Researcher: The target is an anti-sigma factor antagonist from Promicromonosporaceae: MDHDSSSDPGPNSGIASRTTEEATVLTLWGEVDAALREAASDAMAALAGRGTAHPIVLDTRDVTFIDSSGVAFILQVYMLGQETGTSVSLYQPSEAVAEVLEMVGMGGRIPLAEAEPAGRAG

The starting nanobody, numbered sequentially along its chain, is: QLQLVESGGGLVQAGGSLRLSCTASGRVAAMGWFRQGPGKEREFVARILWISGITYYADSVKGRFTISRDNAKNTLYLQMNSLKSEDTAVYYCAAQEKLTPGSFLNYDSWGKGTRVTVSS

Backbone model:
Amino acid sequence: MDHDSSSDPGPNSGIASRTTEEATVLTLWGEVDAALREAASDAMAALAGRGTAHPIVLDTRDVTFIDSSGVAFILQVYMLGQETGTSVSLYQPSEAVAEVLEMVGMGGRIPLAEAEPAGRAG
Amino acid sequence: QLQLVESGGGLVQAGGSLRLSCTASGRVAAMGWFRQGPGKEREFVARILWISGITYYADSVKGRFTISRDNAKNTLYLQMNSLKSEDTAVYYCAAQEKLTPGSFLNYDSWGKGTRVTVSS
């Protein structure tokens, strides 16, 4: 299947959100650091602006590096879930993400999603 | 000094199973299994983060080997199924007392190894 009618390559690192009937999925990839602060702010605004009826899934399987800014974003999402009663889970966290979360005392605190997030974008 | 004691190695026919164990004498942040086959360099097999229980595997063992731990016994396990002659090696238990992200093979303590021989 040839799928190159759009030749715009995506960014090497990023944070994106999508809302499905079943979940709000936040996808993080590449190097997640302070350079992504605008994308992180946009994701938080999207979460805050929508109702909290949907679970939040953090898909971090493609994160290759994460620093304190990136961890702070994940914790902000987790805390939003705690404040609003919305479940937050991790889908297949990369070794980079899992190790840093464990180092900061969050090991085992954010549950793992068992299935790939439903409702893929388009 | 953290001490690691392995057991469970032995001779098994291809297609068979073995379960390795490794008991650590003190607190660990992560543990793993490595192996060294005849004439080869030591290679990564599997790793488990101690608090979360999240696991990582070498491609060559995915679907056949399962790493696990028992926090109460401070013990690491490796269940090896569908064994192949290529799995013949000395298997080493290794531990990290502190996580160091991005560090290759930064394990603080190593066991003496247990031999696994898979016959055809």
């Amino acid at each position: 299947m040839d799928h190159d009618s759009s030749s715009d390559p995506g960014p090497n690192s990023g944070i994106a959100s999508r809302t499905t009937e079943e979940a709000t999925v936040l996808t993080l990839w590449g190097e997640v650091d302070a350079a992504l602060r605008e994308a992180a702010s946009d994701a938080m605004a999207a979460l805050a602006g929508r109702g909290t009826a949907h679970p939040i899934v953090l898909d971090t399987r493609d994160v290759t590096f994460i620093d304190s800014s990136g961890v702070a974003f994940i914790l902000q999402v987790y805390m939003l879930g705690q404040e609003t009663g919305t479940s937050v889970s991790l889908y297949q966290p990369s070794e980079a993400v899992a190790e840093v979360l464990e180092m900061v005392g969050m090991g085992g605190r954010i549950p793992l999603a068992e299935a790939e997030p439903a409702g893929r974008a388009g | 000094q953290l001490q690691l004691v392995e057991s469970g190695g032995g001779l098994v026919q291809a297609g068979g199973s073995l379960r390795l164990s490794c008991t650590a004498s003190g607190r660990v942040a992560a543990m793993g299994w490595f192996r060294q086959g005849p004439g080869k360099e030591r290679e990564f097999v599997a790793r488990i983060l101690w608090i979360s229980g999240i696991t990582y595997y070498a491609d060559s063992v995915k679907g056949r080997f399962t790493i696990s731990r028992d926090n109460a016994k401070n013990t690491l396990y490796l269940q090896m199924n569908s064994l192949k002659s290529e799995d013949t090696a000395v298997y080493y238990c290794a531990a990290q007392e502190k996580l160091t992200p991005g560090s290759f093979l930064n394990y603080d303590s190593w066991g003496k190894g247990t031999r696994v021989t898979v016959s055809s």

Modeller: All structures and binding outcomes here are computed predictions, not measurements.

Researcher: What does Y56H do to the binder?

Modeller: It is predicted to be deleterious, so the starting design remains the incumbent. Tyr56 hydrogen-bonds to the backbone of target Pro93 and rests against Ser94 and Glu95. With histidine, the binder cannot be placed reliably; the shorter side chain may not reach that backbone.

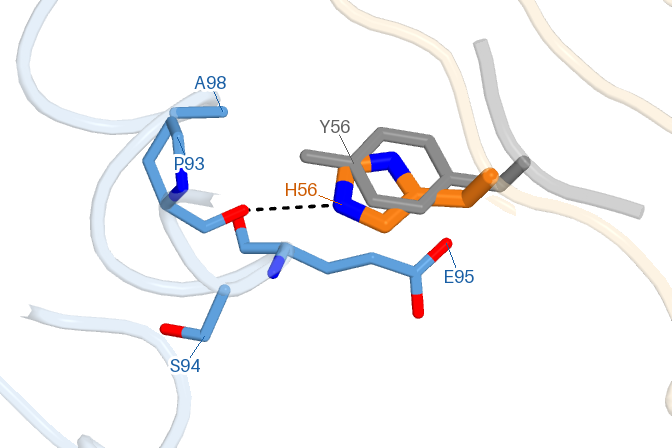
Y56H beside target Pro93, Ser94, Glu95 and Ala98, with the old side chain gray, the new one orange and target residues blue. Here and below, any dashes link polar atoms that lie close in one sampled model; the discussion ignores those that don't recur across predictions.

Researcher: What about P101Q/F104Y?

Modeller: The pair is predicted to be beneficial and becomes the incumbent. Pro101 lies against target Met103, whereas Gln101 meets target Phe65 and hydrogen-bonds to the Ile66 backbone. Phe104 has no stable contact, but Tyr104 touches target Glu95 and makes a backbone hydrogen bond with Glu99. The added polar contacts may outweigh binder Leu49 and Leu99 losing touch with target Glu99, though neither mutation can be credited alone.

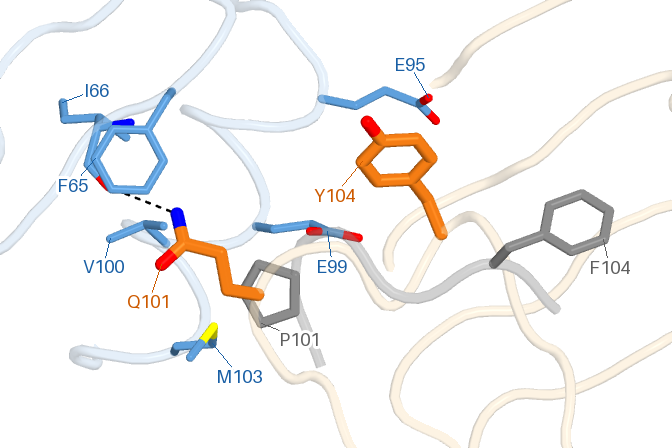
P101Q/F104Y with target Phe65, Ile66, Glu95, Glu99 and Met103.

Researcher: And adding T100V/L105R?

Modeller: This is predicted to be beneficial, and both are kept. Binder residue 100 only grazes target Glu99 and Met103 either way, and neither Leu105 nor Arg105 holds a steady contact. Arginine might complement the acidic target helix, but the contacts here don't explain the gain.

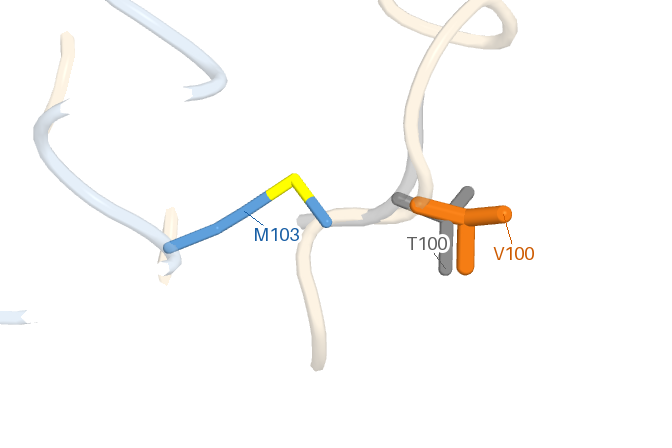
T100V near target Met103.

Researcher: How does T55A fare?

Modeller: It joins the incumbent, since it is predicted to be beneficial. Neither threonine nor alanine engages the target consistently. Binder Tyr104, however, now touches target Ala96 and hydrogen-bonds to its backbone, so the effect may be indirect.

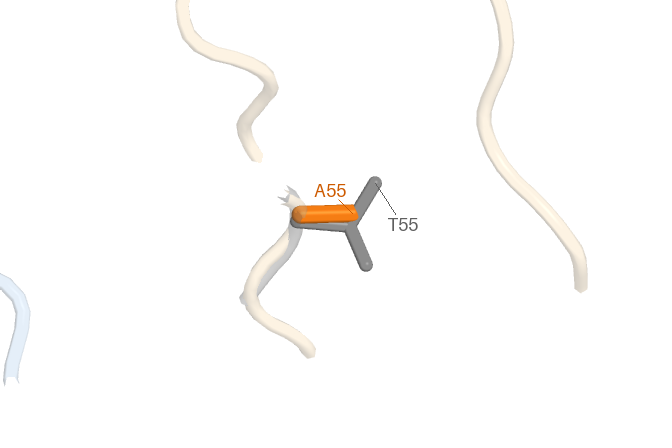
T55A, with no target residue near enough to draw.

Researcher: What happens with L49R/V100N?

Modeller: That design is predicted to be strongly deleterious and is dropped. Binder Leu49 sits against target Ala98 and Glu102, while binder Val100 skims target Glu99 and Met103. The mutant has no dependable placement. Arginine may fit poorly in leucine's space despite the nearby acids, but asparagine could also contribute.

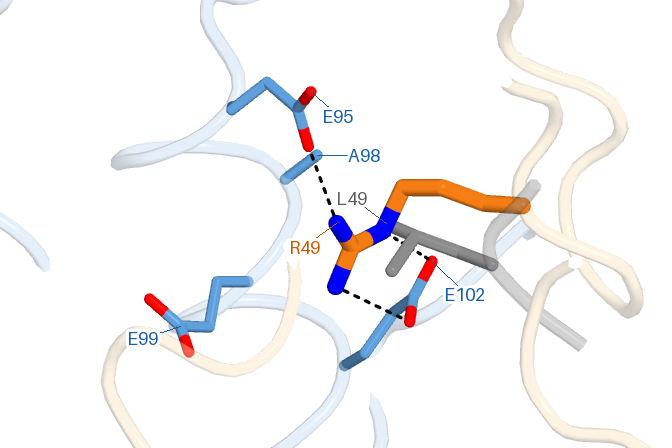
L49R among target Glu95, Ala98, Glu99 and Glu102.

Researcher: And I51R/Q101F?

Modeller: Together they are predicted to be strongly deleterious, so the incumbent stays. Arg51 keeps isoleucine's backbone hydrogen bond to target Glu102 but loses the packing there, and brings its positive charge near target Arg109. Phe101 touches target Asp67, Val100 and Met103 but lacks glutamine's bond to the Ile66 backbone. Binder Tyr104 also lets go of target Glu95 and Ala96, while binder Ile54 gains target Ala98. Repulsion and lost hydrogen bonds are both plausible causes.

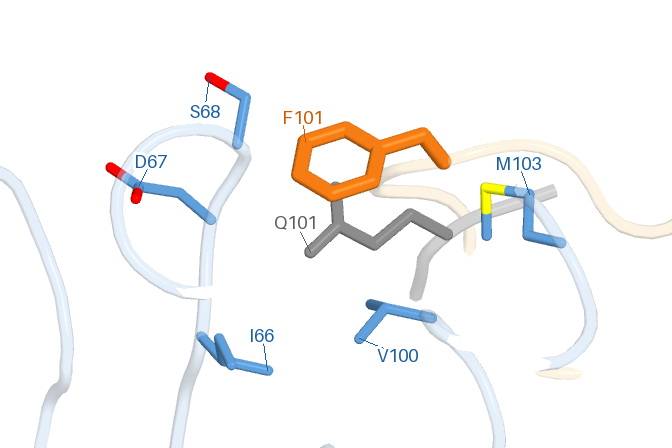
Q101F near target Ile66, Asp67, Val100 and Met103, with the old binder laid onto the new pose.

Researcher: What does S52H give?

Modeller: It is predicted to be highly deleterious and is discarded. Ser52 hydrogen-bonds to target Glu102 through both backbone and side chain, and nestles against target Gly107. No trustworthy complex emerges with histidine, perhaps because a ring is too large where a small hydroxyl fits.

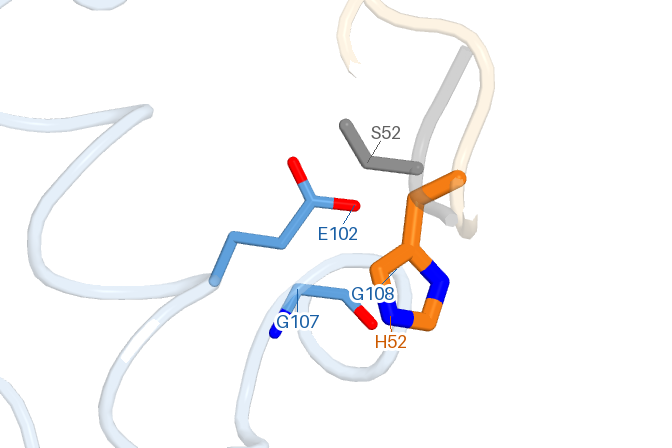
S52H beside target Glu102, Gly107 and Gly108.

Researcher: How about I54L?

Modeller: The swap is predicted to be neutral, and Ile54 stays. Isoleucine leans on target Leu112, whereas leucine only brushes Pro93, Ala98 and Leu112. Binder Tyr56 loses a hydrogen bond to the target Ser94 backbone, and binder Tyr104 loses target Ala96, suggesting that these contacts are dispensable.

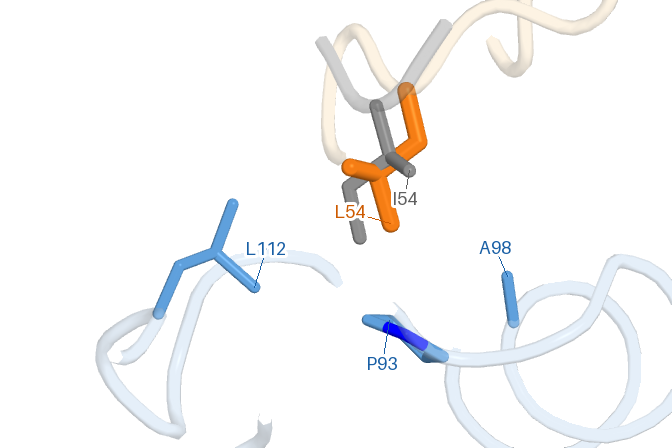
I54L with target Pro93, Ala98 and Leu112.

Researcher: What comes of R47H/Y104H?

Modeller: The incumbent holds, as this pair is predicted to be strongly deleterious. Arg47 forms salt bridges with target Glu95 and Glu99, and Tyr104 lies along the same residues and Ala96. With the histidines, the binding arrangement is uncertain. Being short and mostly uncharged, histidine probably cannot replace arginine's bridges, although the mutations' effects are not separated.

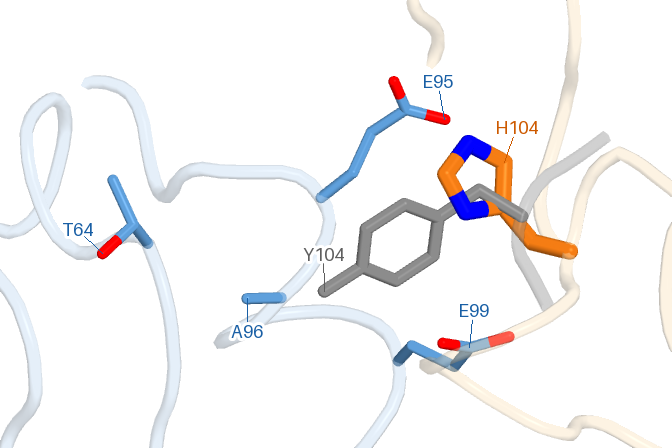
Y104H laid onto the earlier design's pose, near target Thr64, Glu95, Ala96 and Glu99.

Researcher: And S52K/L99Y?

Modeller: This design is predicted to be severely deleterious and is set aside. It replaces the serine bonded to target Glu102 and the leucine covering target Glu99, Glu102 and Met103, and its own contacts cannot be assigned reliably. Crowding at binder position 52 would agree with S52H, but the bulkier Tyr99 may matter too.

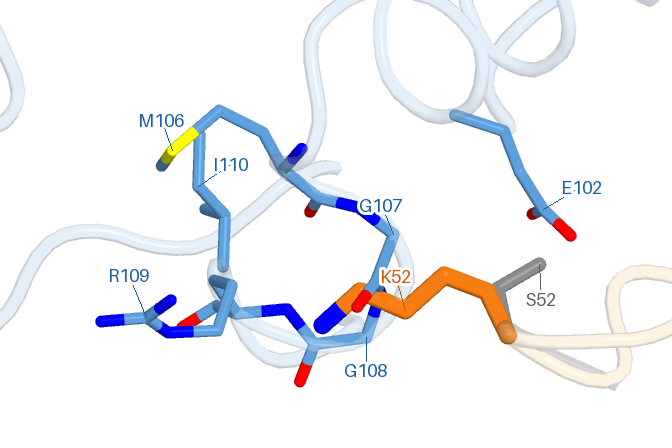
S52K laid onto the earlier design's pose, near target Glu102, Gly107, Gly108 and Arg109.

Researcher: What about S103Q?

Modeller: The mutation is predicted to be beneficial and is carried forward. Both serine and glutamine make only glancing contact with target Glu99. Elsewhere, binder Ile54 gains packing against target Ala98 while binder Tyr104 loses packing against Ala96. These shifts offer no clear explanation.

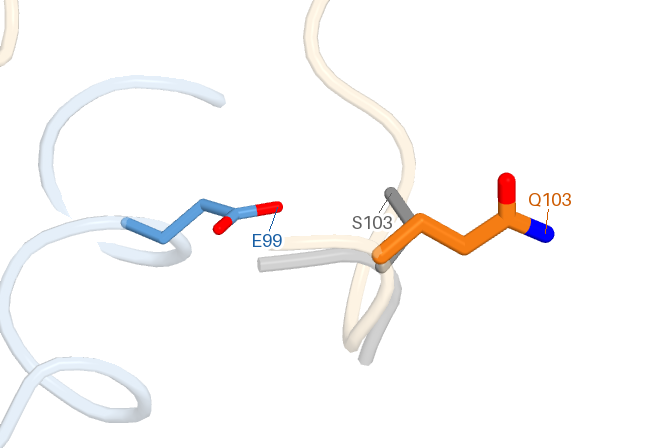
S103Q near target Glu99.

Researcher: How does I51N compare?

Modeller: Asparagine is predicted to be strongly deleterious, so Ile51 remains. Both make the backbone hydrogen bond to target Glu102 and touch Glu102 and Gly107, leaving the drop unexplained by contacts. One possibility is the cost of partly shielding a polar amide from water.

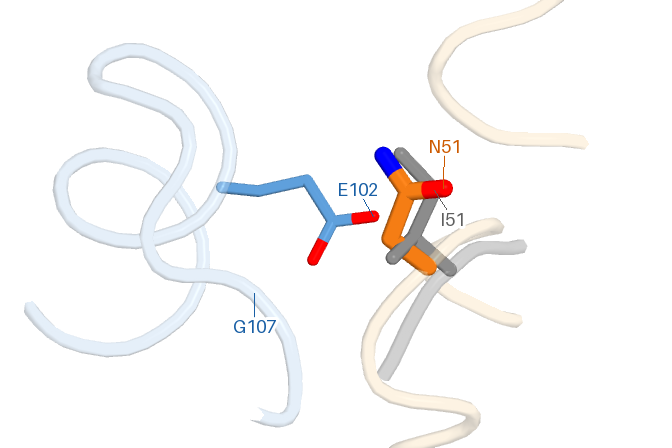
I51N beside target Glu102 and Gly107.

Researcher: And I51Y?

Modeller: It is predicted to be deleterious, though less so than asparagine, and is not kept. Tyr51 preserves the interactions with target Glu102 but loses isoleucine's contact with Gly107. Shape may therefore matter here as well as hydrophobicity.

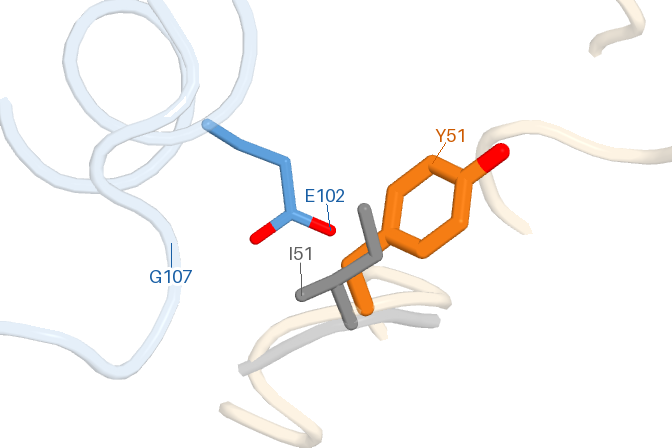
I51Y beside target Glu102 and Gly107.

Researcher: What does I51T/Y104F do?

Modeller: The combination is predicted to be deleterious, leaving the incumbent in place. Thr51 retains isoleucine's contacts and adds a hydrogen bond to target Glu102, and binder Leu49 picks up target Glu99. Phe104 still touches target Glu99 but loses Glu95 and the bond to the Ala96 backbone. Either the more polar Thr51 or the missing tyrosine hydroxyl could be responsible.

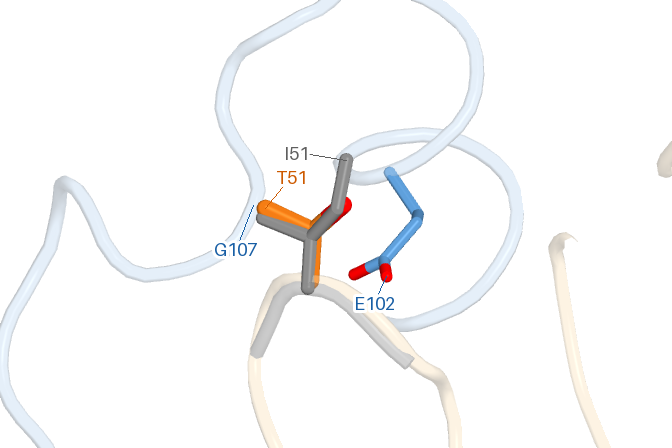
I51T beside target Glu102 and Gly107.

Researcher: How about Q101K?

Modeller: Lysine is predicted to be neutral, so Gln101 is retained. Both hydrogen-bond to the target Ile66 backbone and lie against target Val100 and Met103, suggesting that either long side chain with a donor tip will serve. Binder Tyr104 loses its bond to target Ala96 at no evident cost.

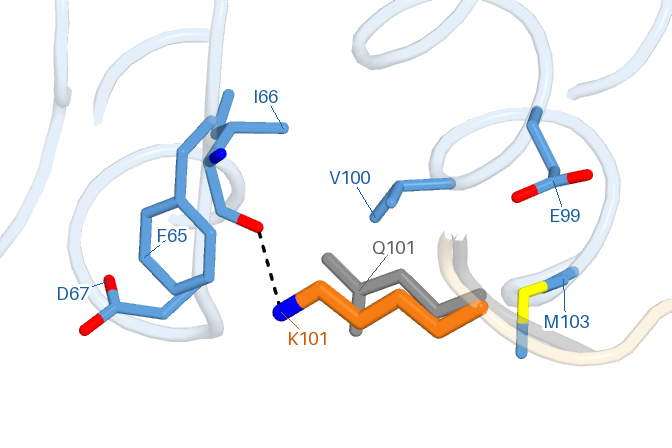
Q101K with target Phe65, Ile66, Asp67, Val100 and Met103.

Researcher: And A29E/W50Y?

Modeller: These mutations are predicted to be strongly deleterious and are not adopted. Binder residue 29 still just brushes target Glu102, and Tyr50 keeps tryptophan's backbone hydrogen bond to it. Binder Leu49 gains target Glu99, but binder Ile54 and Tyr104 lose target Ala98 and Ala96, respectively. Glu29 may be repelled by the acidic helix, or Trp50 may support the binder's loop; this design cannot distinguish them.

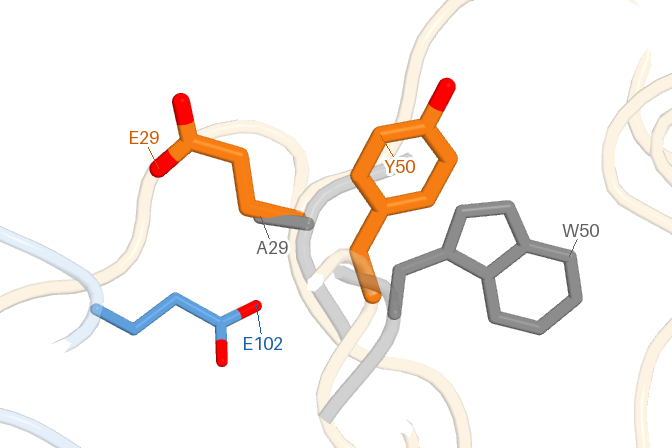
A29E/W50Y near target Glu102.

Researcher: Which design is best overall?

Modeller: The one carrying T55A/T100V/P101Q/S103Q/F104Y/L105R, a combination predicted to be strongly beneficial relative to the start. Its interface is modelled with confidence, and here binder Arg105 forms a salt bridge with target Glu95.

Its sequence is: QLQLVESGGGLVQAGGSLRLSCTASGRVAAMGWFRQGPGKEREFVARILWISGIAYYADSVKGRFTISRDNAKNTLYLQMNSLKSEDTAVYYCAAQEKLVQGQYRNYDSWGKGTRVTVSS

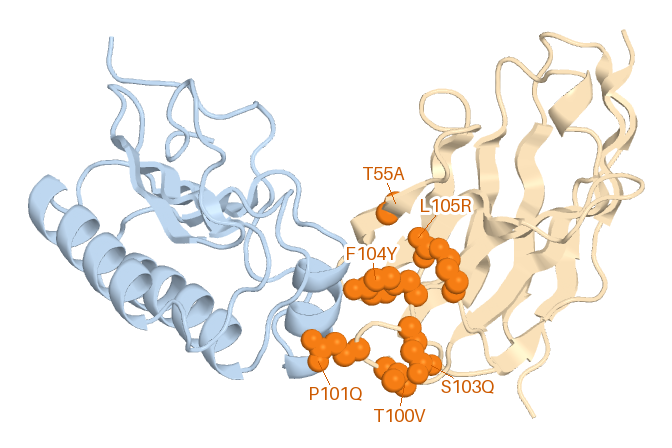
The whole final complex, with the target pale blue, the binder pale orange and side chains that differ from the start as orange spheres.

Researcher: What does this target want from a binder?

Modeller: The predictions favor a binder that complements the target's acidic helix. Binder Arg47 pairs with target Glu95 and Glu99, joined at Glu95 by binder Arg105. The backbone of binder residues 50 to 52 grips target Glu102, with branched, hydrophobic isoleucine preferred at 51 and small serine at 52. Binder Leu49, Ile54 and Leu99 supply aliphatic packing around target Ala98, Met103 and Leu112.

They also favor side chains that reach the target's backbone: tyrosine at binder position 56, probably tyrosine at 104, and a long donor such as glutamine or lysine at 101. Binder Ala55 and Gln103 help despite little direct contact.

In the binder, the predictions argue against histidine at 52 or 56 and asparagine or tyrosine at 51. Losing Arg47, placing charges at 29, 49, 51 or 52, and putting aromatic rings at 99 or 101 also look unfavorable, though that evidence comes only from paired mutations.